# Substitutions in a minibinder against Shufflon protein B

The target was Shufflon protein B from Salmonella enterica, possibly a single domain of it. The site lay on its β-strands, mainly along one strand whose backbone was available for pairing.

Target sequence: MCQSGIWQNVGAGNIQVVSVTAEAWRFPSTTAWCPAGKKVTGGGANCFTPGGSIWLVHSTPAGDNGWVATCDTTQNQYATIIVHALCL

Starting minibinder, 91 residues: GKKLKLKPKVELLNGKAPKEFIEKLGKEGGEEILKKASDNHLKMVRAARKVLSDKFDIKFVSLTETNDYYDIKMKDKNGNKFLMKYIKEEN

In silico complex, binder last:
Amino acid sequence: MCQSGIWQNVGAGNIQVVSVTAEAWRFPSTTAWCPAGKKVTGGGANCFTPGGSIWLVHSTPAGDNGWVATCDTTQNQYATIIVHALCL
Amino acid sequence: GKKLKLKPKVELLNGKAPKEFIEKLGKEGGEEILKKASDNHLKMVRAARKVLSDKFDIKFVSLTETNDYYDIKMKDKNGNKFLMKYIKEEN
Repeated sequence: MCQSGIWQNVGAGNIQVVSVTAEAWRFPSTTAWCPAGKKVTGGGANCFTPGGSIWLVHSTPAGDNGWVATCDTTQNQYATIIVHALCL
Repeated sequence: GKKLKLKPKVELLNGKAPKEFIEKLGKEGGEEILKKASDNHLKMVRAARKVLSDKFDIKFVSLTETNDYYDIKMKDKNGNKFLMKYIKEEN
């Protein structure tokens, strides 16, 4: 990001990763929110199931300061999602 | 991984709970979680889930990890919500 002709260092020098684990029935979903004053620059998620298959059905920015994702267990069970937001 | 330090006070986020219970949850629950885990996201989740359920009949809700800390949110059967925090310190 450039401002007033001065190149600001927006690279990896101050990236903070926020990771949130949550559980839910069939469609675990949660948001990892960046700390105040930081913006999301990337993200991802991982889905865990006690049995069978599980799918990541969406993974996307939440506004400009978080990352939201959802898993689908495809059957009646509890499952776990971990969502990661890369914040700068 | 970094060294973890349990913040001494569990925060009551919503509802009402006896002061003695909150103190016991923090002192005993928080230290027991630390004994079972380390600076590792999934180990913290597993430890929190087990200790809270087995010893306090409290449901694990979520764990948030940043570069500097872990937050554990939890809920009892009456809907009271609590926050426990571990600070990551440099060795």

In the starting model, the binder's third strand ran alongside target Gln16 to Thr21, while its second helix faced target Ser19, Thr21, Glu23 and Ile82. Every structure and change in binding described here was computed, not measured. Each variant was made from, and compared with, the best design up to that point, called the reference. Residues belong to the binder unless labelled as the target's.

## 1. Ser38→Gly, Lys59→Arg and Leu63→Ile

Together, Ser38→Gly, Lys59→Arg and Leu63→Ile were predicted to be beneficial, and this variant became the reference. Neither loop position 38 nor strand position 59 held a steady target contact before or after, and Ile63 kept the backbone hydrogen bond to target Thr21. The gains lay elsewhere: Arg49 hydrogen-bonded to target Thr80, and Phe60 settled against target Thr21. β-branched isoleucine may have steadied the strand, but no substitution was tested alone.

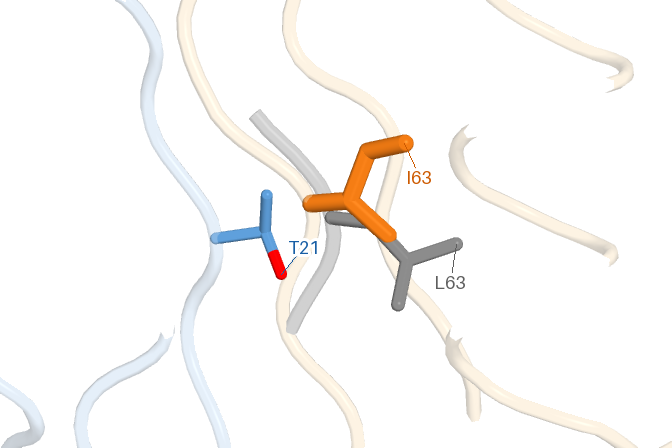
Leu63→Ile beside target Thr21, with the old side chain in gray, the new one in orange and target residues in blue. Throughout, dashed lines are the polar contacts of just the one model drawn; only those that persist from model to model count as bonds in the text.

## 2. Ser62→Ala and Asn67→Asp

The variant adding Ser62→Ala and Asn67→Asp came out ahead in the prediction, and both were carried forward. On the strand, Ala62 only grazed the target, much as serine had, while Asp67 in the following loop still rested on target Gln16. Leu42 lost its packing against target Phe48 and Ile82, and Arg49 its bond to target Thr80, so these changes did not explain the gain. In this new reference, Arg59 formed a salt bridge with target Glu23 and lay against target Tyr78.

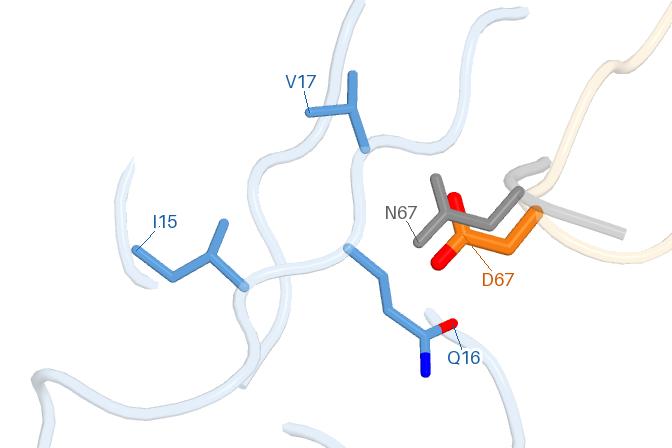
Asn67→Asp with target Ile15, Gln16 and Val17.

## 3. Val45→Ile and Arg49→Trp

The helix substitutions Val45→Ile and Arg49→Trp were predicted to be very harmful. Val45 had sat against target Thr21, and Arg49 had formed a salt bridge with target Glu23. The variant could not be placed reliably on the target. Tryptophan cannot supply arginine's positive charge, and extra bulk at either position may have crowded the interface.

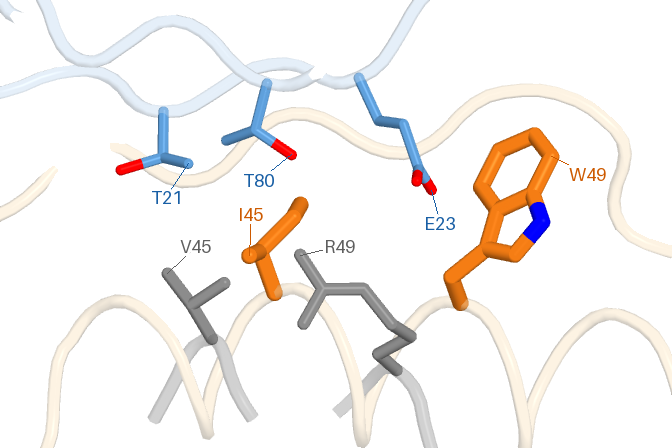
Val45→Ile and Arg49→Trp with target Thr21, Glu23 and Thr80.

## 4. His41→Thr

With His41→Thr alone, the design was predicted to bind far more weakly. From the helix, histidine had packed against target Ser19 and Ile82 and hydrogen-bonded to target Thr21. Threonine merely brushed that last residue, and Arg59 and Phe60 lost packing too. It was probably too short to replace a ring that offered both a flat surface and a well-placed polar nitrogen.

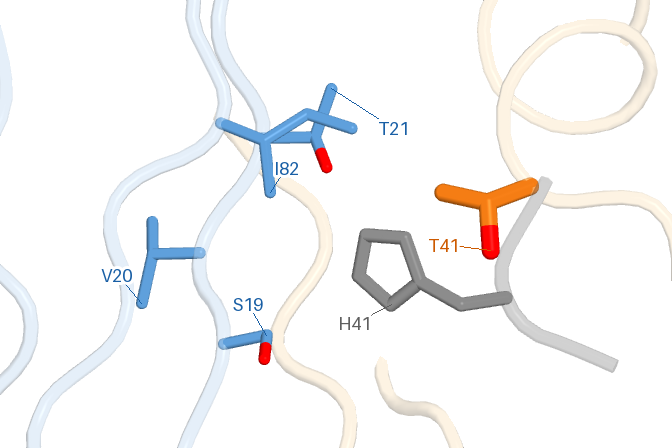
His41→Thr with target Ser19, Val20, Thr21 and Ile82.

## 5. His41→Ser and Thr66→Asn

Pairing His41→Ser with Thr66→Asn was predicted to be strongly deleterious. Ser41 kept none of histidine's contacts, whereas Asn66 still lay on target Val18. Asp67 came away from target Gln16, and Leu42 picked up target Phe48. Given variant 4, losing histidine was the likelier cause, though a cost at position 66 could not be excluded.

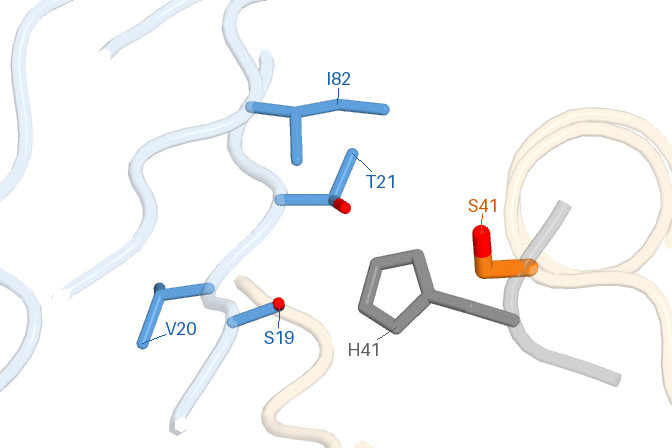
His41→Ser with target Ser19, Val20, Thr21 and Ile82.

## 6. Val45→Ala, Arg49→Asp and Arg59→Tyr

Combining Val45→Ala, Arg49→Asp and Arg59→Tyr left the design far behind in the prediction. No dependable bound arrangement emerged. Both arginines that had paired with target Glu23 were gone, and Asp49 would be expected to repel that glutamate. Alanine also offered less surface than valine for covering target Thr21.

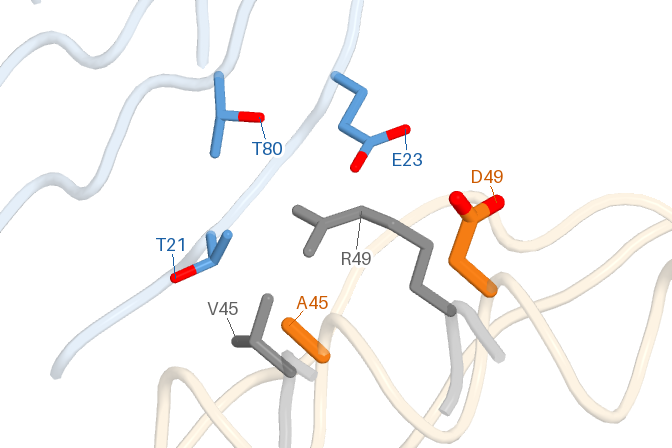
Arg49→Asp and Val45→Ala with target Thr21, Glu23 and Thr80.

## 7. His41→Tyr and Arg59→Met

The variant carrying His41→Tyr and Arg59→Met was predicted to bind much more weakly, and its position on the target was uncertain. Tyrosine may have been too large for histidine's place among target Ser19, Thr21 and Ile82. Methionine kept a long, flexible side chain but lacked the charge for a salt bridge to target Glu23.

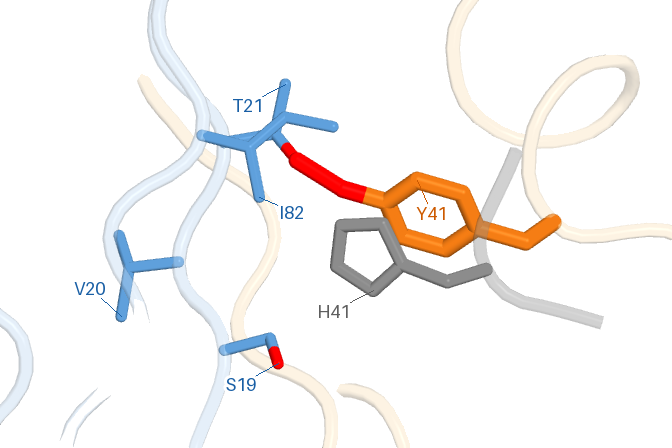
His41→Tyr with target Ser19, Val20, Thr21 and Ile82.

## 8. Phe60→Met

On its own, the strand substitution Phe60→Met was predicted to be very harmful. The aromatic ring had spanned target Thr21, Ala22 and Glu23, while methionine reached only the last. New contacts did appear: Arg49 hydrogen-bonded to target Thr80, Val61 made a backbone bond to target Glu23, and Ala62 pressed against target Ala22. They apparently could not make up for the broad, rigid face of the ring.

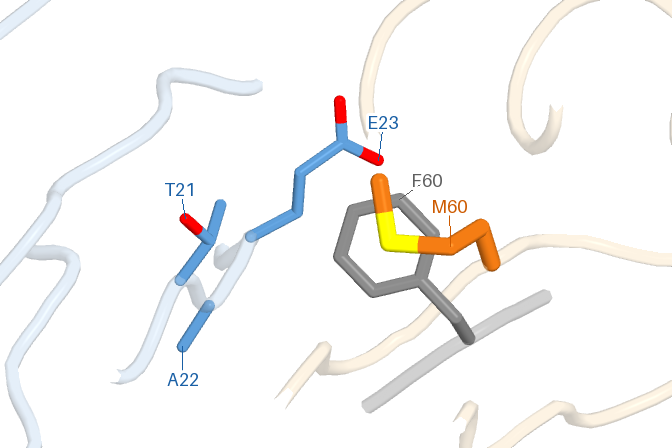
Phe60→Met with target Thr21, Ala22 and Glu23.

## 9. Thr64→Ser and Glu65→Phe

With Thr64→Ser and Glu65→Phe on the pairing strand, the design came out far behind in the prediction. Lacking threonine's methyl group, Ser64 only skimmed target Val20, where Thr64 had packed. Phe65 kept the backbone bond to target Ser19 and added packing there, but His41 lost its own contact with that serine and its bond to target Thr21. The new ring may have competed with histidine for space.

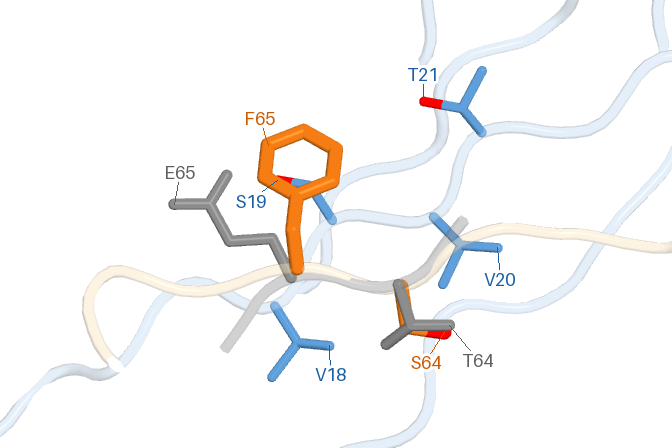
Glu65→Phe and Thr64→Ser with target Val18, Ser19, Val20 and Thr21.

## 10. Val45→Ile, Thr64→Ala and Glu65→Tyr

As a group, Val45→Ile, Thr64→Ala and Glu65→Tyr were predicted to be strongly deleterious, and the model gave no trustworthy complex. Like variant 9, this one shrank the side chain on target Val20 and put an aromatic ring opposite target Ser19, so it may have suffered similarly. The effect of Ile45 could not be separated out.

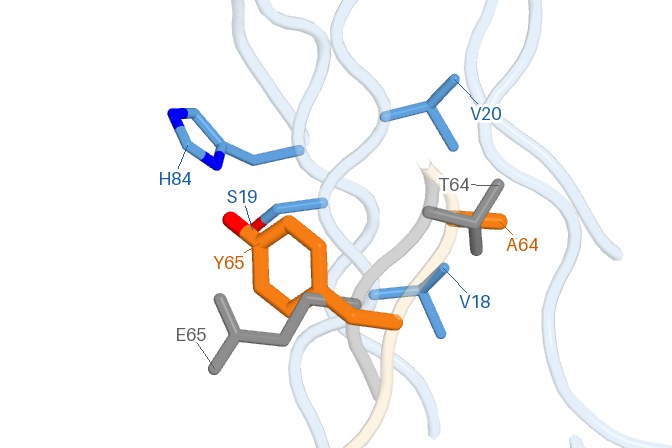
Glu65→Tyr and Thr64→Ala, laid onto the earlier design's pose, with target Val18, Ser19, Val20 and His84.

## 11. Arg59→Leu and Glu65→Lys

After Arg59→Leu and Glu65→Lys, the design was predicted to bind far more weakly and had no well-defined placement. Leucine could not replace arginine's salt bridge to target Glu23. Glu65 had bonded to target Ser19 through its backbone, which lysine could also do, so the old contacts did not reveal whether the charge reversal mattered.

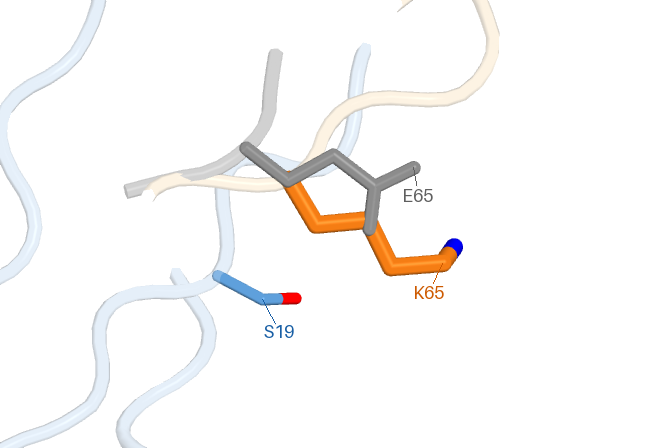
Glu65→Lys with target Ser19.

## 12. Ile63→Thr

The single substitution Ile63→Thr was predicted to be very harmful. The backbone bond to target Thr21 survived, yet His41 lost packing on target Ser19, Arg59 on target Tyr78, and Phe60 on target Thr21, although Arg49 gained some on target Glu23. Threonine is also β-branched, so strand preference alone seemed insufficient. A larger, nonpolar side chain here probably helped hold the surrounding residues in position.

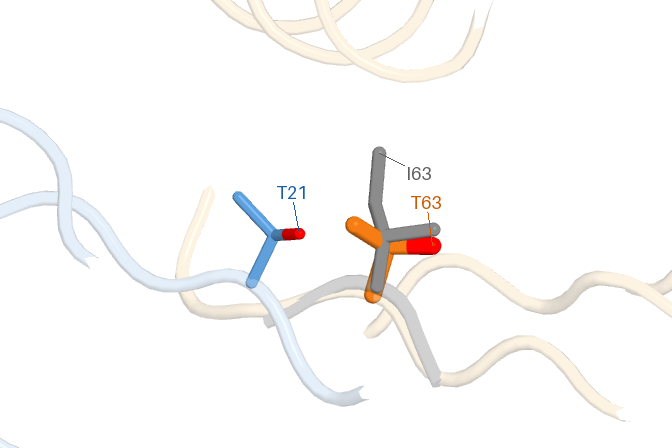
Ile63→Thr with target Thr21.

## 13. His41→Tyr, Thr66→Val and Asp67→Gln

The combination of His41→Tyr, Thr66→Val and Asp67→Gln came out far behind in the prediction. Without a reliable complex, it was unclear what became of the packing that Thr66 and Asp67 had made on target Val18 and Gln16. Replacing histidine was a plausible cause, but as in variant 7, tyrosine was not tested alone.

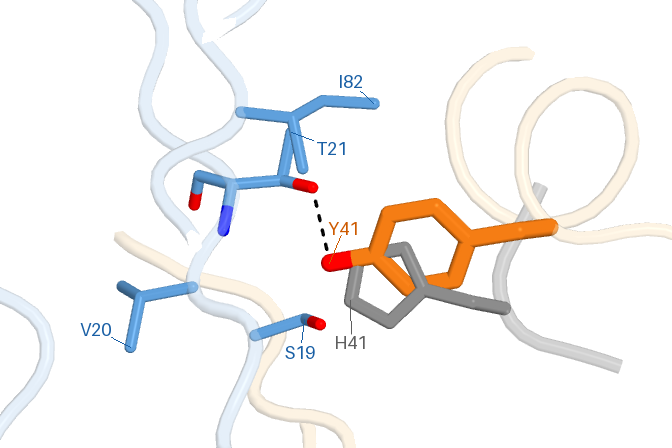
His41→Tyr near target Ser19, Val20, Thr21 and Ile82.

## 14. Leu42→Ala

The helix substitution Leu42→Ala was predicted to be helpful, and this variant became the reference. Leucine had been only in glancing contact with target Ile82, and alanine made no lasting contact. The interface therefore offered no clear explanation. Alanine suits helices, and removing a little-used hydrophobic side chain may have let this one sit more comfortably.

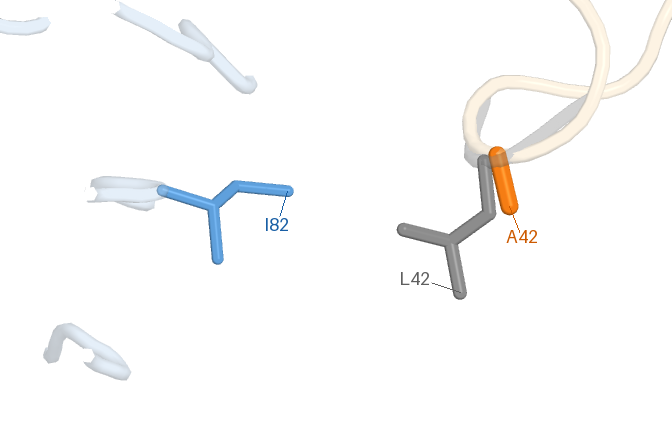
Leu42→Ala with target Ile82.

## 15. Arg49→Ile

Made on the new reference, Arg49→Ile was predicted to be strongly deleterious. The salt bridge to target Glu23 disappeared, and isoleucine found no steady partner. Phe60 also slipped off target Thr21, while Ala62 gained packing on target Ala22. Since Arg59 was still present, one arginine did not seem enough for this end of the site.

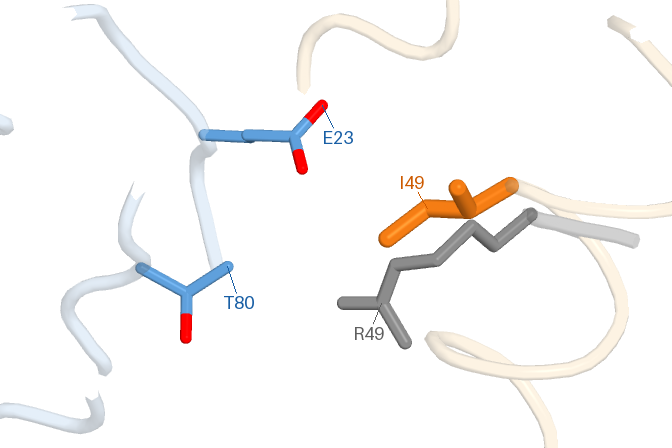
Arg49→Ile with target Glu23 and Thr80.

## 16. His41→Gln and Arg59→Lys

The variant with His41→Gln and Arg59→Lys was predicted to bind much more weakly, and its binding mode was unresolved. Glutamine can form hydrogen bonds but lacks the ring that had lain on target Ser19 and Ile82. Lysine kept the charge suited to target Glu23 but not arginine's flat guanidinium group. Shape may thus have mattered at one or both positions.

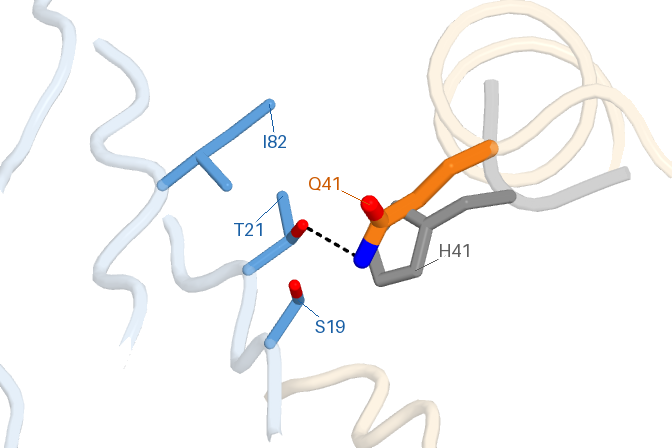
His41→Gln with target Ser19, Thr21 and Ile82.

## 17. His41→Met, Ala62→Gln and Glu65→Asp

Introducing His41→Met, Ala62→Gln and Glu65→Asp was predicted to be very harmful, and no convincing complex resulted. Methionine was unlikely to reproduce histidine's hydrogen bond to target Thr21. Glutamine added bulk near target Val20 to Ala22, and aspartate, a poor strand former, may have disturbed pairing with target Ser19. Any of these could have contributed.

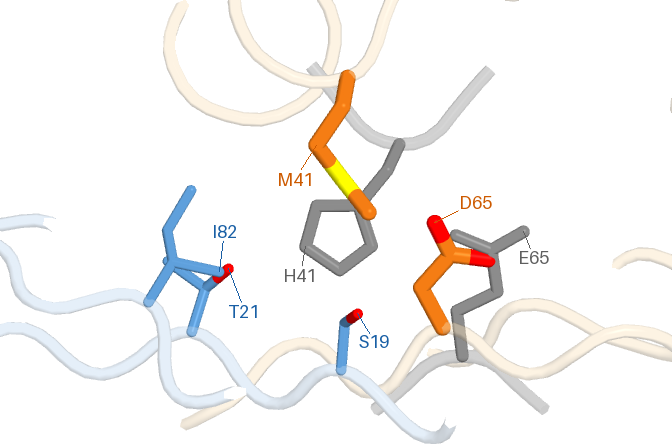
His41→Met and Glu65→Asp with target Ser19, Thr21 and Ile82.

## 18. Phe60→Met

Phe60→Met, this time alongside Ala42, came out far behind in the prediction. In place of the ring's packing across target Thr21 to Glu23, methionine just grazed the glutamate, and Ala62 again gained contact with target Ala22. The agreement with variant 8 strengthened the case for an aromatic ring here.

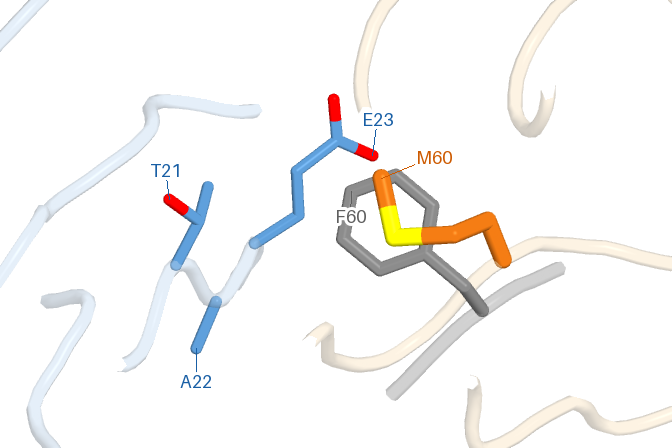
Phe60→Met near target Thr21, Ala22 and Glu23.

## The final design and what the target favors

Variant 14 was the best overall and was predicted to bind far more tightly than the start. It carried Ser38→Gly, Leu42→Ala, Lys59→Arg, Ser62→Ala, Leu63→Ile and Asn67→Asp.

Final sequence: GKKLKLKPKVELLNGKAPKEFIEKLGKEGGEEILKKAGDNHAKMVRAARKVLSDKFDIRFVAITETDDYYDIKMKDKNGNKFLMKYIKEEN

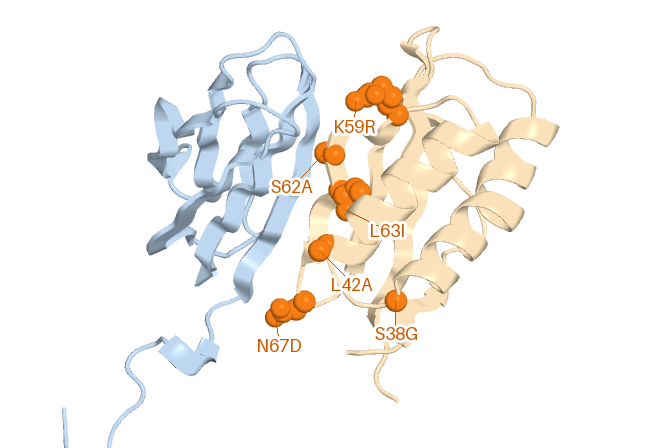
The whole final complex, with the target in pale blue, the binder in pale orange and side chains that differ from the start as orange spheres.

The predictions favored a binder strand that paired with target Thr21 and Ser19 through the backbones of positions 63 and 65, with Thr64, Thr66 and Asp67 lying along target Val20, Val18 and Gln16. Single substitutions gave the firmest side-chain evidence: histidine at 41 to pack and hydrogen-bond around target Thr21, arginine at 49 for target Glu23, phenylalanine at 60 across target Thr21 to Glu23, and nonpolar isoleucine over threonine at 63. Support for valine at 45 and a second arginine at 59 came only from combined substitutions. Small residues were accommodated at 38, 42 and 62, where target contact was slight or absent.

The changes to avoid, by these predictions, were removing the rings at 41 or 60, taking positive charge away from target Glu23, making position 63 smaller and polar and, less certainly, shrinking position 64 while placing an aromatic ring at 65.